Reading a Nanobody Interface on Chorismate Mutase

How can one small binding surface satisfy greasy leucines and isoleucines, crowded basic side chains and a few acids, all side by side? That is the problem posed by this site on chorismate mutase, an enzyme of aromatic amino acid biosynthesis. The binder is a nanobody, which meets the target mainly through three loops, CDR1, CDR2 and CDR3. Every structure and every outcome below is computed, not measured, and whether any of these designs really binds is unknown.

Target, chorismate mutase (possibly one domain of it): MIAIRGAITVNVDSKEAILEGTELMLRTIIEENNLNDDEIISIVFSATKDLTQIYPAVAARNLGITCASLLCVQEMYVAESLAKCLRILMHVEKNLLQKDIKHVYLRDAKILRPDLTKKG

Starting nanobody: QVQLQESGGGLVQAGGSLRLSCAASGSTSSISVMGWYRQAPGKEREFVAAIASTGVTKYADSVKGRFTISRDNAKNTVYLQMNSLKPEDTAVYYCAVDLKDVPNYSYWGQGTQVTVSS

Predicted structure:
Amino acid sequence: MIAIRGAITVNVDSKEAILEGTELMLRTIIEENNLNDDEIISIVFSATKDLTQIYPAVAARNLGITCASLLCVQEMYVAESLAKCLRILMHVEKNLLQKDIKHVYLRDAKILRPDLTKKG
Amino acid sequence: QVQLQESGGGLVQAGGSLRLSCAASGSTSSISVMGWYRQAPGKEREFVAAIASTGVTKYADSVKGRFTISRDNAKNTVYLQMNSLKPEDTAVYYCAVDLKDVPNYSYWGQGTQVTVSS
């Protein structure tokens, strides 16, 4: 069992923006880690409180993710934290080491982990 | 597809100030986070500061209160105002930019030397 993290920001609180951003994040995770649908066990989605128009888990259904158990939660508020941010925690059954997993941070969410994109 | 040009480095006495600039050119419409990193001789490259397209900033603890990052989105340029410089700030400073929808990849400048003498 391995765990994959993702985060992305969207520009506006709308169904279309939330779905587009979540679909991009999920597709990127699947592509970067070569995942099959039956390897994805569960996905926990979080959204900051300023994203209200749709459950991000709808994006997983739109992509044809059928095996995973899905849960949407609101991200804990922290002052001065990144706004309009969608995150995921994905549990995967695949024969890989946790250190070899490719986490995905897109758009302004990249500011959360400058260490992941700057390793030399 | 993105080219970076740093400027503004040099020699300065402790307590002094410098302003670094980094201009991005090429396929710049997709730039998300811009930032500064530094590498002193014999040390690993370390994070200094970053700024998101919305203006949200992050700083390394060692520079908080002394350094200020800013960006001009119209010019695709990021700045680092370095005040109250110390000899331990001596390093090659690198500009780095990330693209909005490309994971795990950054474009890097050539670096500019900052030397702080006592």
């Amino acid at each position: 069992m391995i765990a994959i993290r993702g985060a992305i920001t969207v520009n506006v609180d709308s169904k279309e923006a939330i779905l587009e951003g979540t679909e991009l994040m999920l597709r990127t995770i699947i592509e970067e880690n070569n995942l099959n649908d039956d390897e994805i066990i569960s996905i926990v989605f979080s959204a900051t409180k300023d994203l209200t128009q749709i459950y991000p888990a709808v994006a997983a259904r739109n992509l044809g993710i059928t095996c995973a158990s899905l849960l949407c939660v609101q991200e804990m508020y922290v002052a001065e934290s990144l706004a309009k941010c969608l995150r995921i925690l994905m549990h995967v059954e695949k024969n890989l080491l946790q250190k070899d997993i490719k986490h995905v941070y897109l758009r302004d969410a990249k500011i959360l982990r400058p260490d992941l994109t700057k390793k030399g | 597809q993105v080219q970076l040009q740093e400027s503004g480095g040099g020699l300065v006495q402790a307590g002094g100030s410098l302003r670094l600039s980094c201009a991005a050119s090429g396929s710049t419409s997709s730039i998300s986070v811009m930032g500064w990193y530094r590498q002193a001789p014999g040390k690993e490259r370390e994070f200094v500061a970053a700024i998101a397209s919305t203006g949200v900033t992050k700083y390394a603890d060692s520079v908080k209160g002394r350094f200020t990052i800013s960006r001009d989105n119209a010019k695709n340029t990021v700045y680092l105002q370095m005040n109250s410089l110390k000899p331990e700030d001596t390093a090659v400073y690198y500009c780095a930019v990330d693209l909005k929808d490309v994971p795990n990849y950054s474009y890097w400048g050539q670096g500019t030397q900052v030397t702080v003498s006592s």

Residues are counted sequentially along each chain. On the target, L24, T28 and E32 lie on one helix, S81 and L82 in a loop, and R107, D108, K110 and I111 along a stretch that leads to L116 and the basic K118 and K119.

The first design makes two CDR3 replacements in the starting nanobody, N104V and Y105D. The side chain of N104 hydrogen-bonds to the backbone of the target's H103, while Y105 has no steady contact. Does the pair help?

Prediction: This design is more likely to bind, by the model, and becomes the current lead. D105 forms salt bridges with the target's K110 and K118, plus backbone pairing with T117 and K119, and V104 rests against T117, K118 and K119. An acid probably suits this basic patch, though the two replacements are not separated.

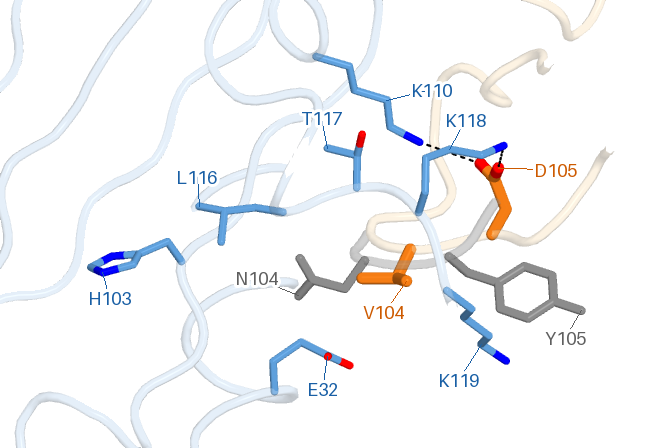
N104V and Y105D, with old side chains in gray, new ones in orange and the target's E32, H103, K110, L116, T117, K118 and K119 in blue. The close-ups each come from a single predicted structure, whose polar contacts are dashed; a bond that most other predictions lack is treated as absent in the text.

Next come K100A and D101R, also in CDR3. K100 pairs backbone to backbone with the target's R107 and lies against it; D101 touches L24 and forms a salt bridge with R107. What follows from changing both?

Prediction: Affinity is expected to be greatly reduced, and the current lead stays. The model finds no reliable placement, so new contacts cannot be read. D101R likely hurts by setting positive charge against R107, but K100A was changed too.

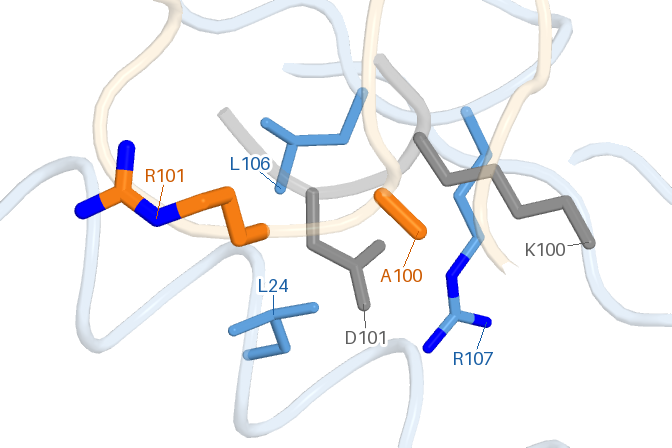
K100A and D101R near the target's L24, L106 and R107.

Now CDR2: A52V and V56Q. A52 sits against the target's D108, and V56 only grazes E80, L82 and I111. Do larger side chains gain anything?

Prediction: Predicted binding is weaker, so the current lead is kept. Yet V52 adds contact with I111, and the Q56 side chain hydrogen-bonds to the backbone of S81 and A83 while touching L82. These local contacts do not explain the result.

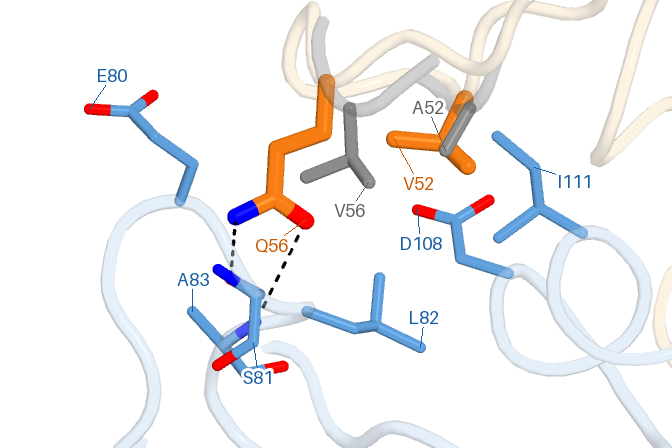
V56Q and A52V near the target's E80, S81, L82, A83, D108 and I111.

The following design pairs S32V in CDR1 with S53A in CDR2. The S32 side chain hydrogen-bonds to the backbone of the target's R107 and rests on that residue; S53 hydrogen-bonds to D108 through both its backbone and its side chain. Can these serines be spared?

Prediction: The design is predicted to bind worse and is not carried forward. V32 still lies against R107 but without the hydrogen bond, and A53 has only slight contact with D108. Nonpolar side chains cannot replace the lost hydrogen bonds, a likely reason.

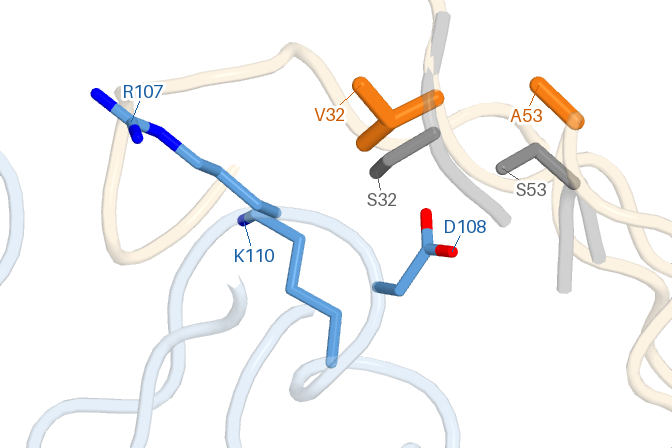
S32V and S53A near the target's R107, D108 and K110.

What if A52V is paired instead with S53E? A52 touches the target's D108, and S53 holds D108 by its two kinds of hydrogen bond.

Prediction: The replacements are predicted to destabilize the complex, and the current lead remains. V52 reaches D108 and I111, but E53 merely grazes D108 and both hydrogen bonds are gone. That loss is the likelier cause, since V52 keeps its neighbors.

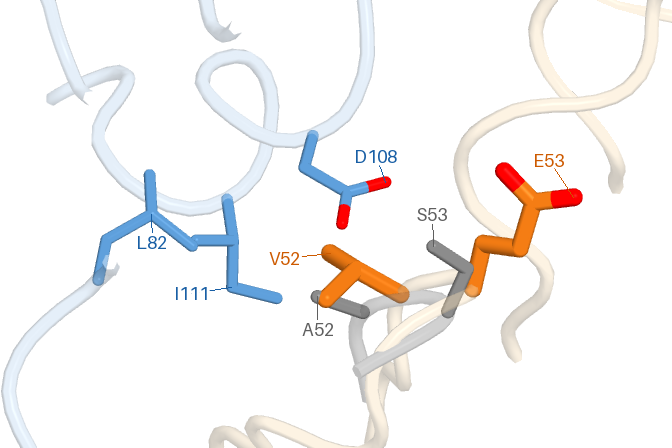
A52V and S53E near the target's L82, D108 and I111.

Another design combines V33S in CDR1 with V56I in CDR2. V33 covers parts of the target's D108, K110 and I111; V56 makes only slight contacts with E80, L82 and I111. How much does the valine at 33 matter?

Prediction: This design is much less likely to bind, by the model, and the current lead stands. S33 has only a faint contact with K110, and I56 only faint ones with S81 and I111. The smaller, polar serine probably leaves I111 poorly covered, though V56I is not ruled out.

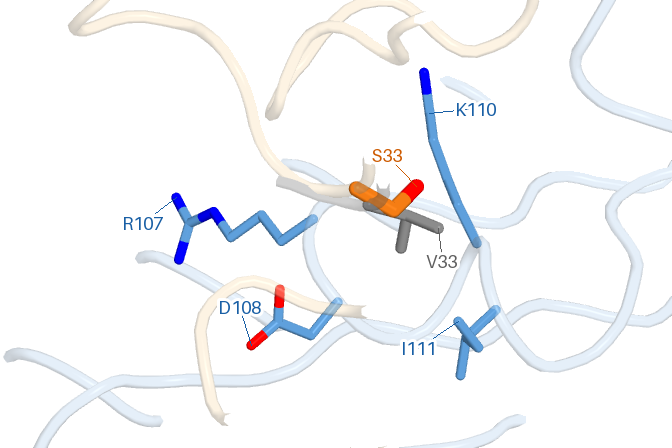
V33S near the target's R107, D108, K110 and I111.

P103R and S106R bring two arginines into CDR3. P103 nestles against the target's T28, E32 and L106, while S106 touches K119. Is there room for them?

Prediction: Predicted binding is far weaker, leaving the current lead in place. No dependable pose emerges, so the contacts are unknown. One possible reason is that R106 brings positive charge toward K119; the effect of P103R alone cannot be told.

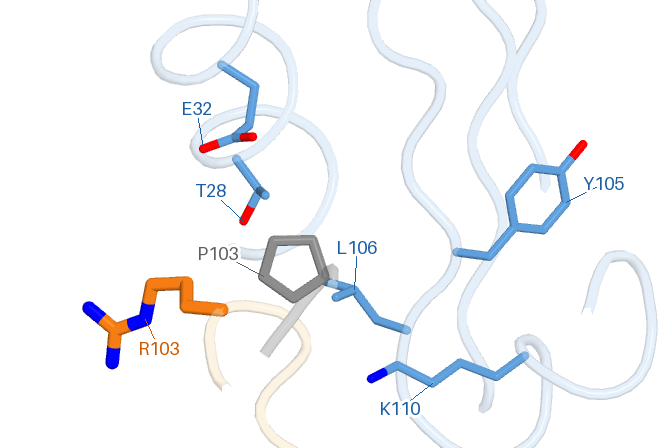
P103R, laid onto the earlier design's pose, near the target's T28, E32, Y105, L106 and K110.

If one acid at 105 is present in the lead, what do two more do? K100E replaces a residue paired with the target's R107, and V104D one that rests against T117, K118 and K119.

Prediction: Affinity is expected to fall, and the design is set aside. E100 keeps the backbone pairing and contact with R107, but D104 loses its packing and sits near E32, a like charge. D105 also loses its salt bridge with K110. Repulsion from E32 may contribute.

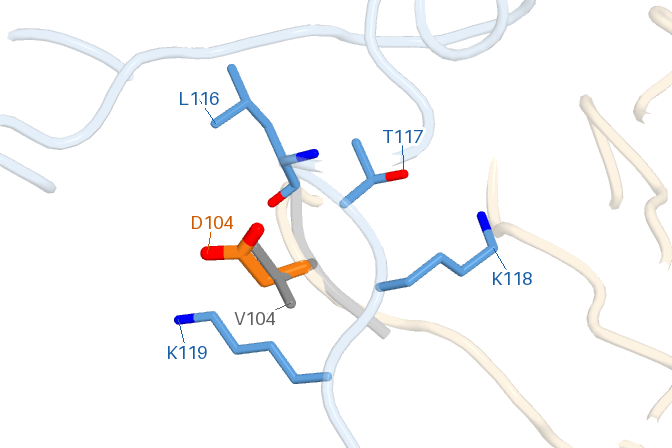
V104D near the target's L116, T117, K118 and K119.

K58L and D105K come next. K58, in CDR2, touches the target's I111 and P114, and its side chain hydrogen-bonds to the backbone of L112. D105 has salt bridges with K110 and K118 and backbone pairing with T117 and K119. Can both do without their present charge?

Prediction: The complex is predicted to be strongly destabilized, so the current lead is retained. L58 keeps its packing but not its hydrogen bond, and K105 only brushes K110. A lysine among the target's lysines likely meets repulsion, but the share of K58L is unresolved.

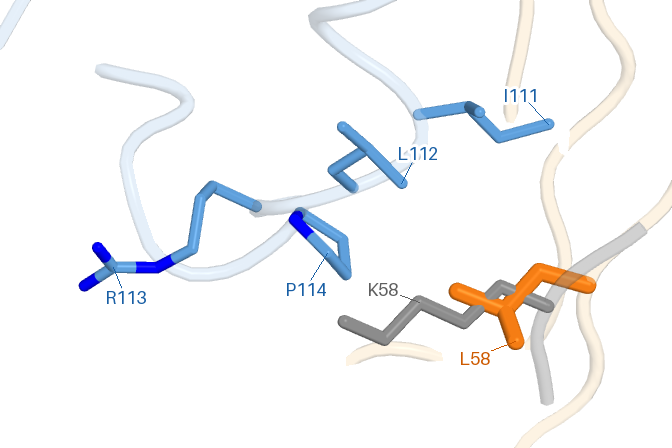
K58L near the target's I111, L112, R113 and P114.

D105K returns, now beside K100A. K100 pairs with and lies against the target's R107; D105 holds the same basic patch as before. Does the new partner change the answer?

Prediction: This design is predicted to bind worse, and the current lead is unchanged. A100 keeps both contacts with R107, whereas K105 has no steady contact. Lost attraction to K110 and K118 is again a likely reason.

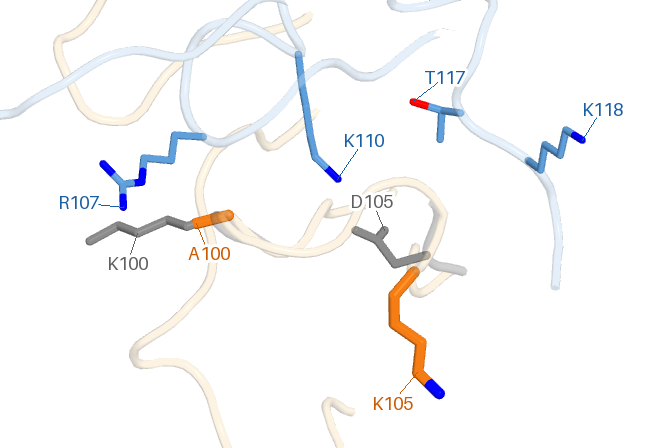
K100A and D105K near the target's R107, K110, T117 and K118.

Back in CDR2, A52T and V56Y are made together. A52 touches the target's D108, and V56 makes faint contact with E80, L82 and I111. Do a hydroxyl and an aromatic ring suit these places?

Prediction: The pair is expected to enhance affinity, and this design is the new current lead. T52 reaches D108 and I111, while Y56 settles against S81, L82 and I111. Y37 and F47 also gain contact with L116. The broader aromatic side chain probably covers more nonpolar surface, though the two effects are not isolated.

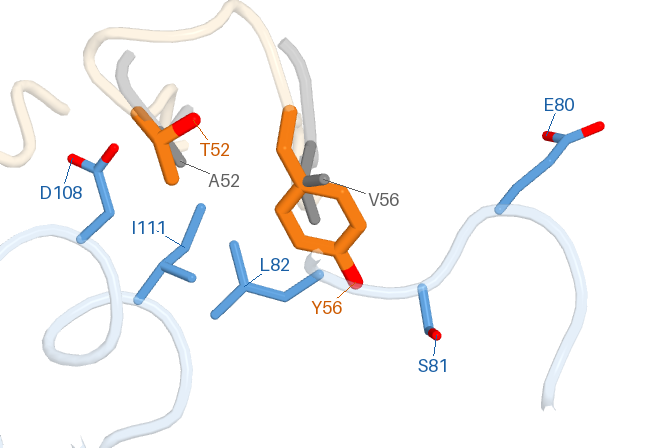
V56Y and A52T near the target's E80, S81, L82, D108 and I111.

Two serines then become leucines: S32L and S106L. S32 has its side-chain hydrogen bond to the backbone of the target's R107, and S106 only skims R113. Is extra grease welcome?

Prediction: The design is much less likely to bind, by the model; the current lead holds. It has no trustworthy pose. Leucine cannot keep the hydrogen bond at 32, a probable factor, but S106L may matter as well.

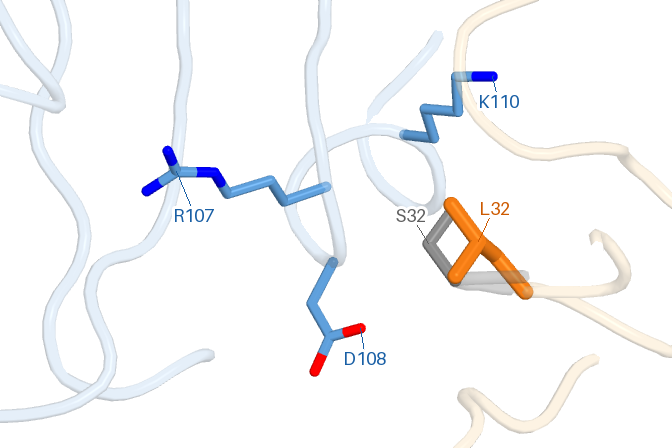
S32L near the target's R107, D108 and K110.

T52W and Y56F put two aromatics in CDR2. T52 touches the target's D108 and I111; Y56 lies against S81, L82 and I111. Is more ring better?

Prediction: Predicted binding is much weaker, and the current lead survives. The model cannot settle on a pose. Tryptophan is far larger than threonine and may not fit, but Y56F is not tested apart from it.

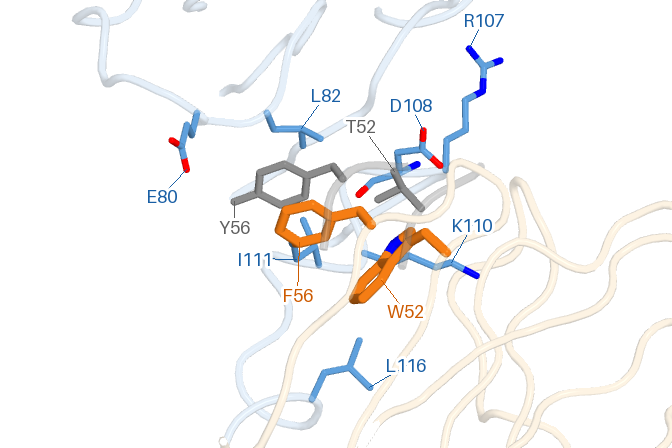
T52W and Y56F near the target's E80, L82, R107, D108, K110, I111 and L116.

Would a positive charge at 53 pair with the target's D108? S53R tests that spot, where serine makes its hydrogen bonds, alongside P103L, where proline touches T28 and E32.

Prediction: The two replacements are expected to reduce affinity, and neither is kept. R53 makes only marginal contact with D108, and L103 meets E32 and V104 but leaves T28. The lost hydrogen bonds at 53 are a likely cause, with P103L a possible contributor.

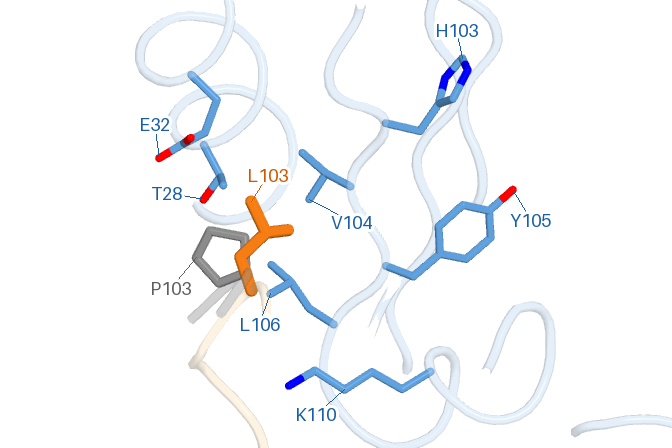
P103L near the target's T28, E32, H103, V104, Y105, L106 and K110.

S32R is joined by I51T. S32 hydrogen-bonds to the backbone of the target's R107 and rests on it; I51, in CDR2, scarcely meets I111. What does arginine do here?

Prediction: The complex is predicted to be far less stable, so the current lead stays put. R32 still lies against R107 without the hydrogen bond, and T51 contacts I111 as slightly as before. Positive charge facing R107 is a plausible reason.

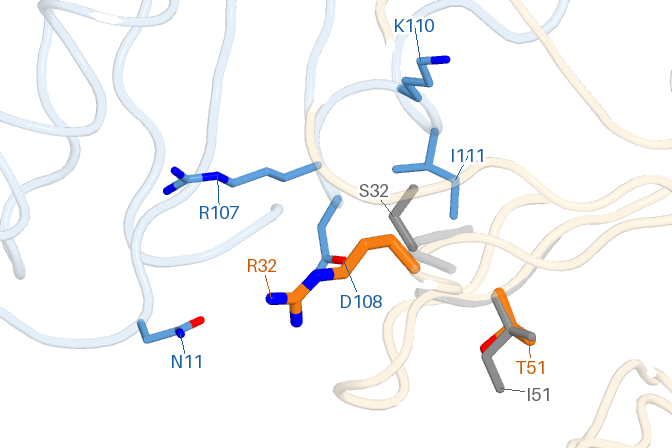
S32R and I51T near the target's N11, R107, D108, K110 and I111.

Next, A50Y enlarges a CDR2 side chain that touches the target's I111, while P103A trims the proline against T28 and E32. Which way does the balance tip?

Prediction: The design is predicted to bind much worse and is dropped. Y50 touches both I111 and L116, and A103 keeps E32 but loses T28. These modest changes do not explain so large a drop.

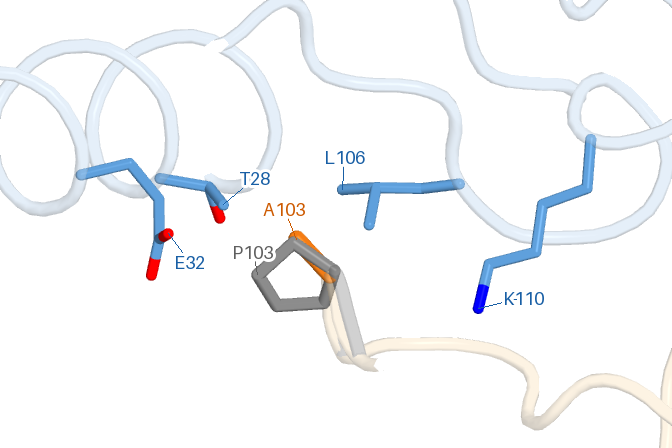
P103A near the target's T28, E32, L106 and K110.

T52I and S53T are closer substitutions. T52 touches the target's D108 and I111, and S53 hydrogen-bonds to D108. Is threonine's hydroxyl enough at 53?

Prediction: Predicted binding is weaker, and the current lead is kept. I52 has the same neighbors as T52, but T53 only grazes D108 and its hydrogen bonds vanish. Threonine's extra bulk may be the problem.

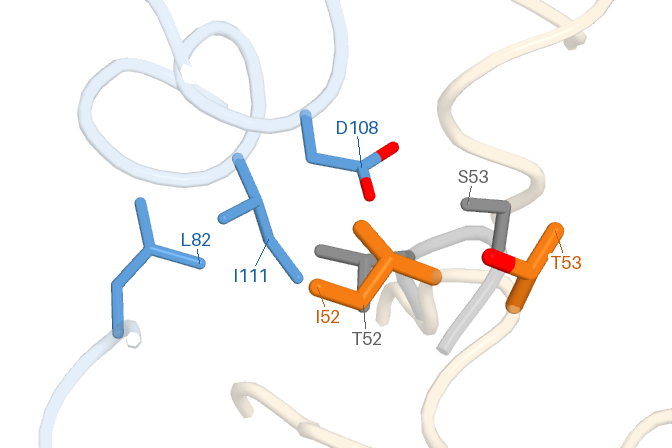
T52I and S53T near the target's L82, D108 and I111.

V33T and A50K change two neighbors of the target's I111. V33 also touches D108 and K110. Can this area take more polarity?

Prediction: Affinity is expected to drop sharply, and the current lead remains. No believable pose results. Polar or charged side chains likely suit I111 poorly, but the two replacements cannot be told apart.

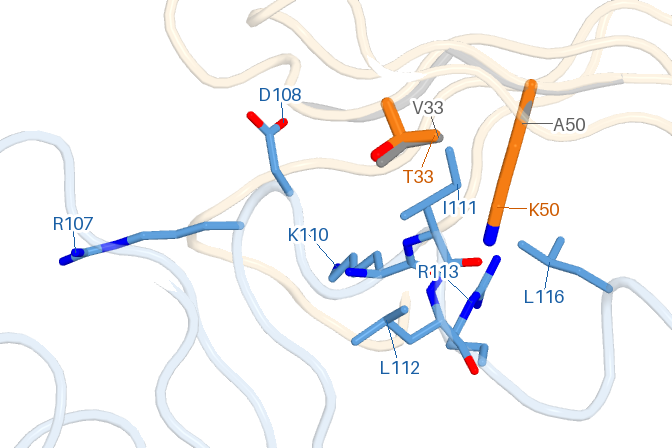
V33T and A50K, laid onto the earlier design's pose, near the target's R107, D108, K110, I111, L112, R113 and L116.

Finally, K100A is paired with S106A. K100 keeps its backbone pairing with the target's R107, and S106 only skims R113. Are these side chains dispensable?

Prediction: The design is less likely to bind, by the model, and is not adopted. A100 retains both contacts with R107, and A106 touches K118. D98 loses a salt bridge with R113, which may contribute; the replaced positions themselves offer no clear explanation.

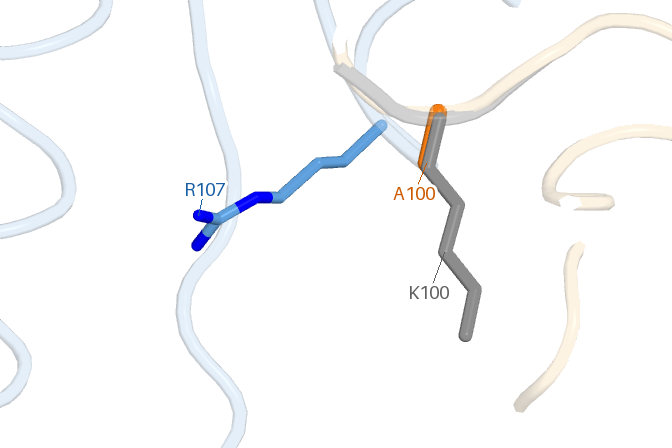
K100A near the target's R107.

The overall best is therefore the design carrying N104V, Y105D, A52T and V56Y, predicted to bind far better than the start.

Final nanobody: QVQLQESGGGLVQAGGSLRLSCAASGSTSSISVMGWYRQAPGKEREFVAAITSTGYTKYADSVKGRFTISRDNAKNTVYLQMNSLKPEDTAVYYCAVDLKDVPVDSYWGQGTQVTVSS

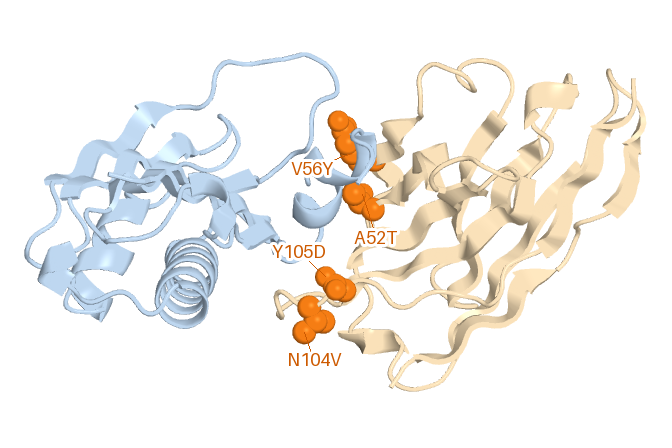
The whole final complex, with the target in pale blue, the binder in pale orange and the side chains that differ from the start as orange spheres.

What does this target want from a binder? The predictions favor a small, polar serine at 32 and at 53, where hydrogen bonds meet R107 and D108; every alternative tried at either position is in a weaker design. They favor valine at 33 and a small alanine at 50 against I111, threonine at 52, and tyrosine at 56 beside L82 and I111. In CDR3, they favor acids at 98 and 101 facing R113 and R107, and proline at 103 against T28 and E32. Aspartate at 105 also looks better than lysine, although its contacts are not among the steady ones in the final model. Lysine at 58 and 100 and serine at 106 are best left alone, for reasons less clear.

What the predictions advise against is added positive charge near R107 and the lysines, bulk at 50 or 52, and lost hydrogen bonds at 32 or 53. Since replacements came in pairs, these single-position lessons remain inferences.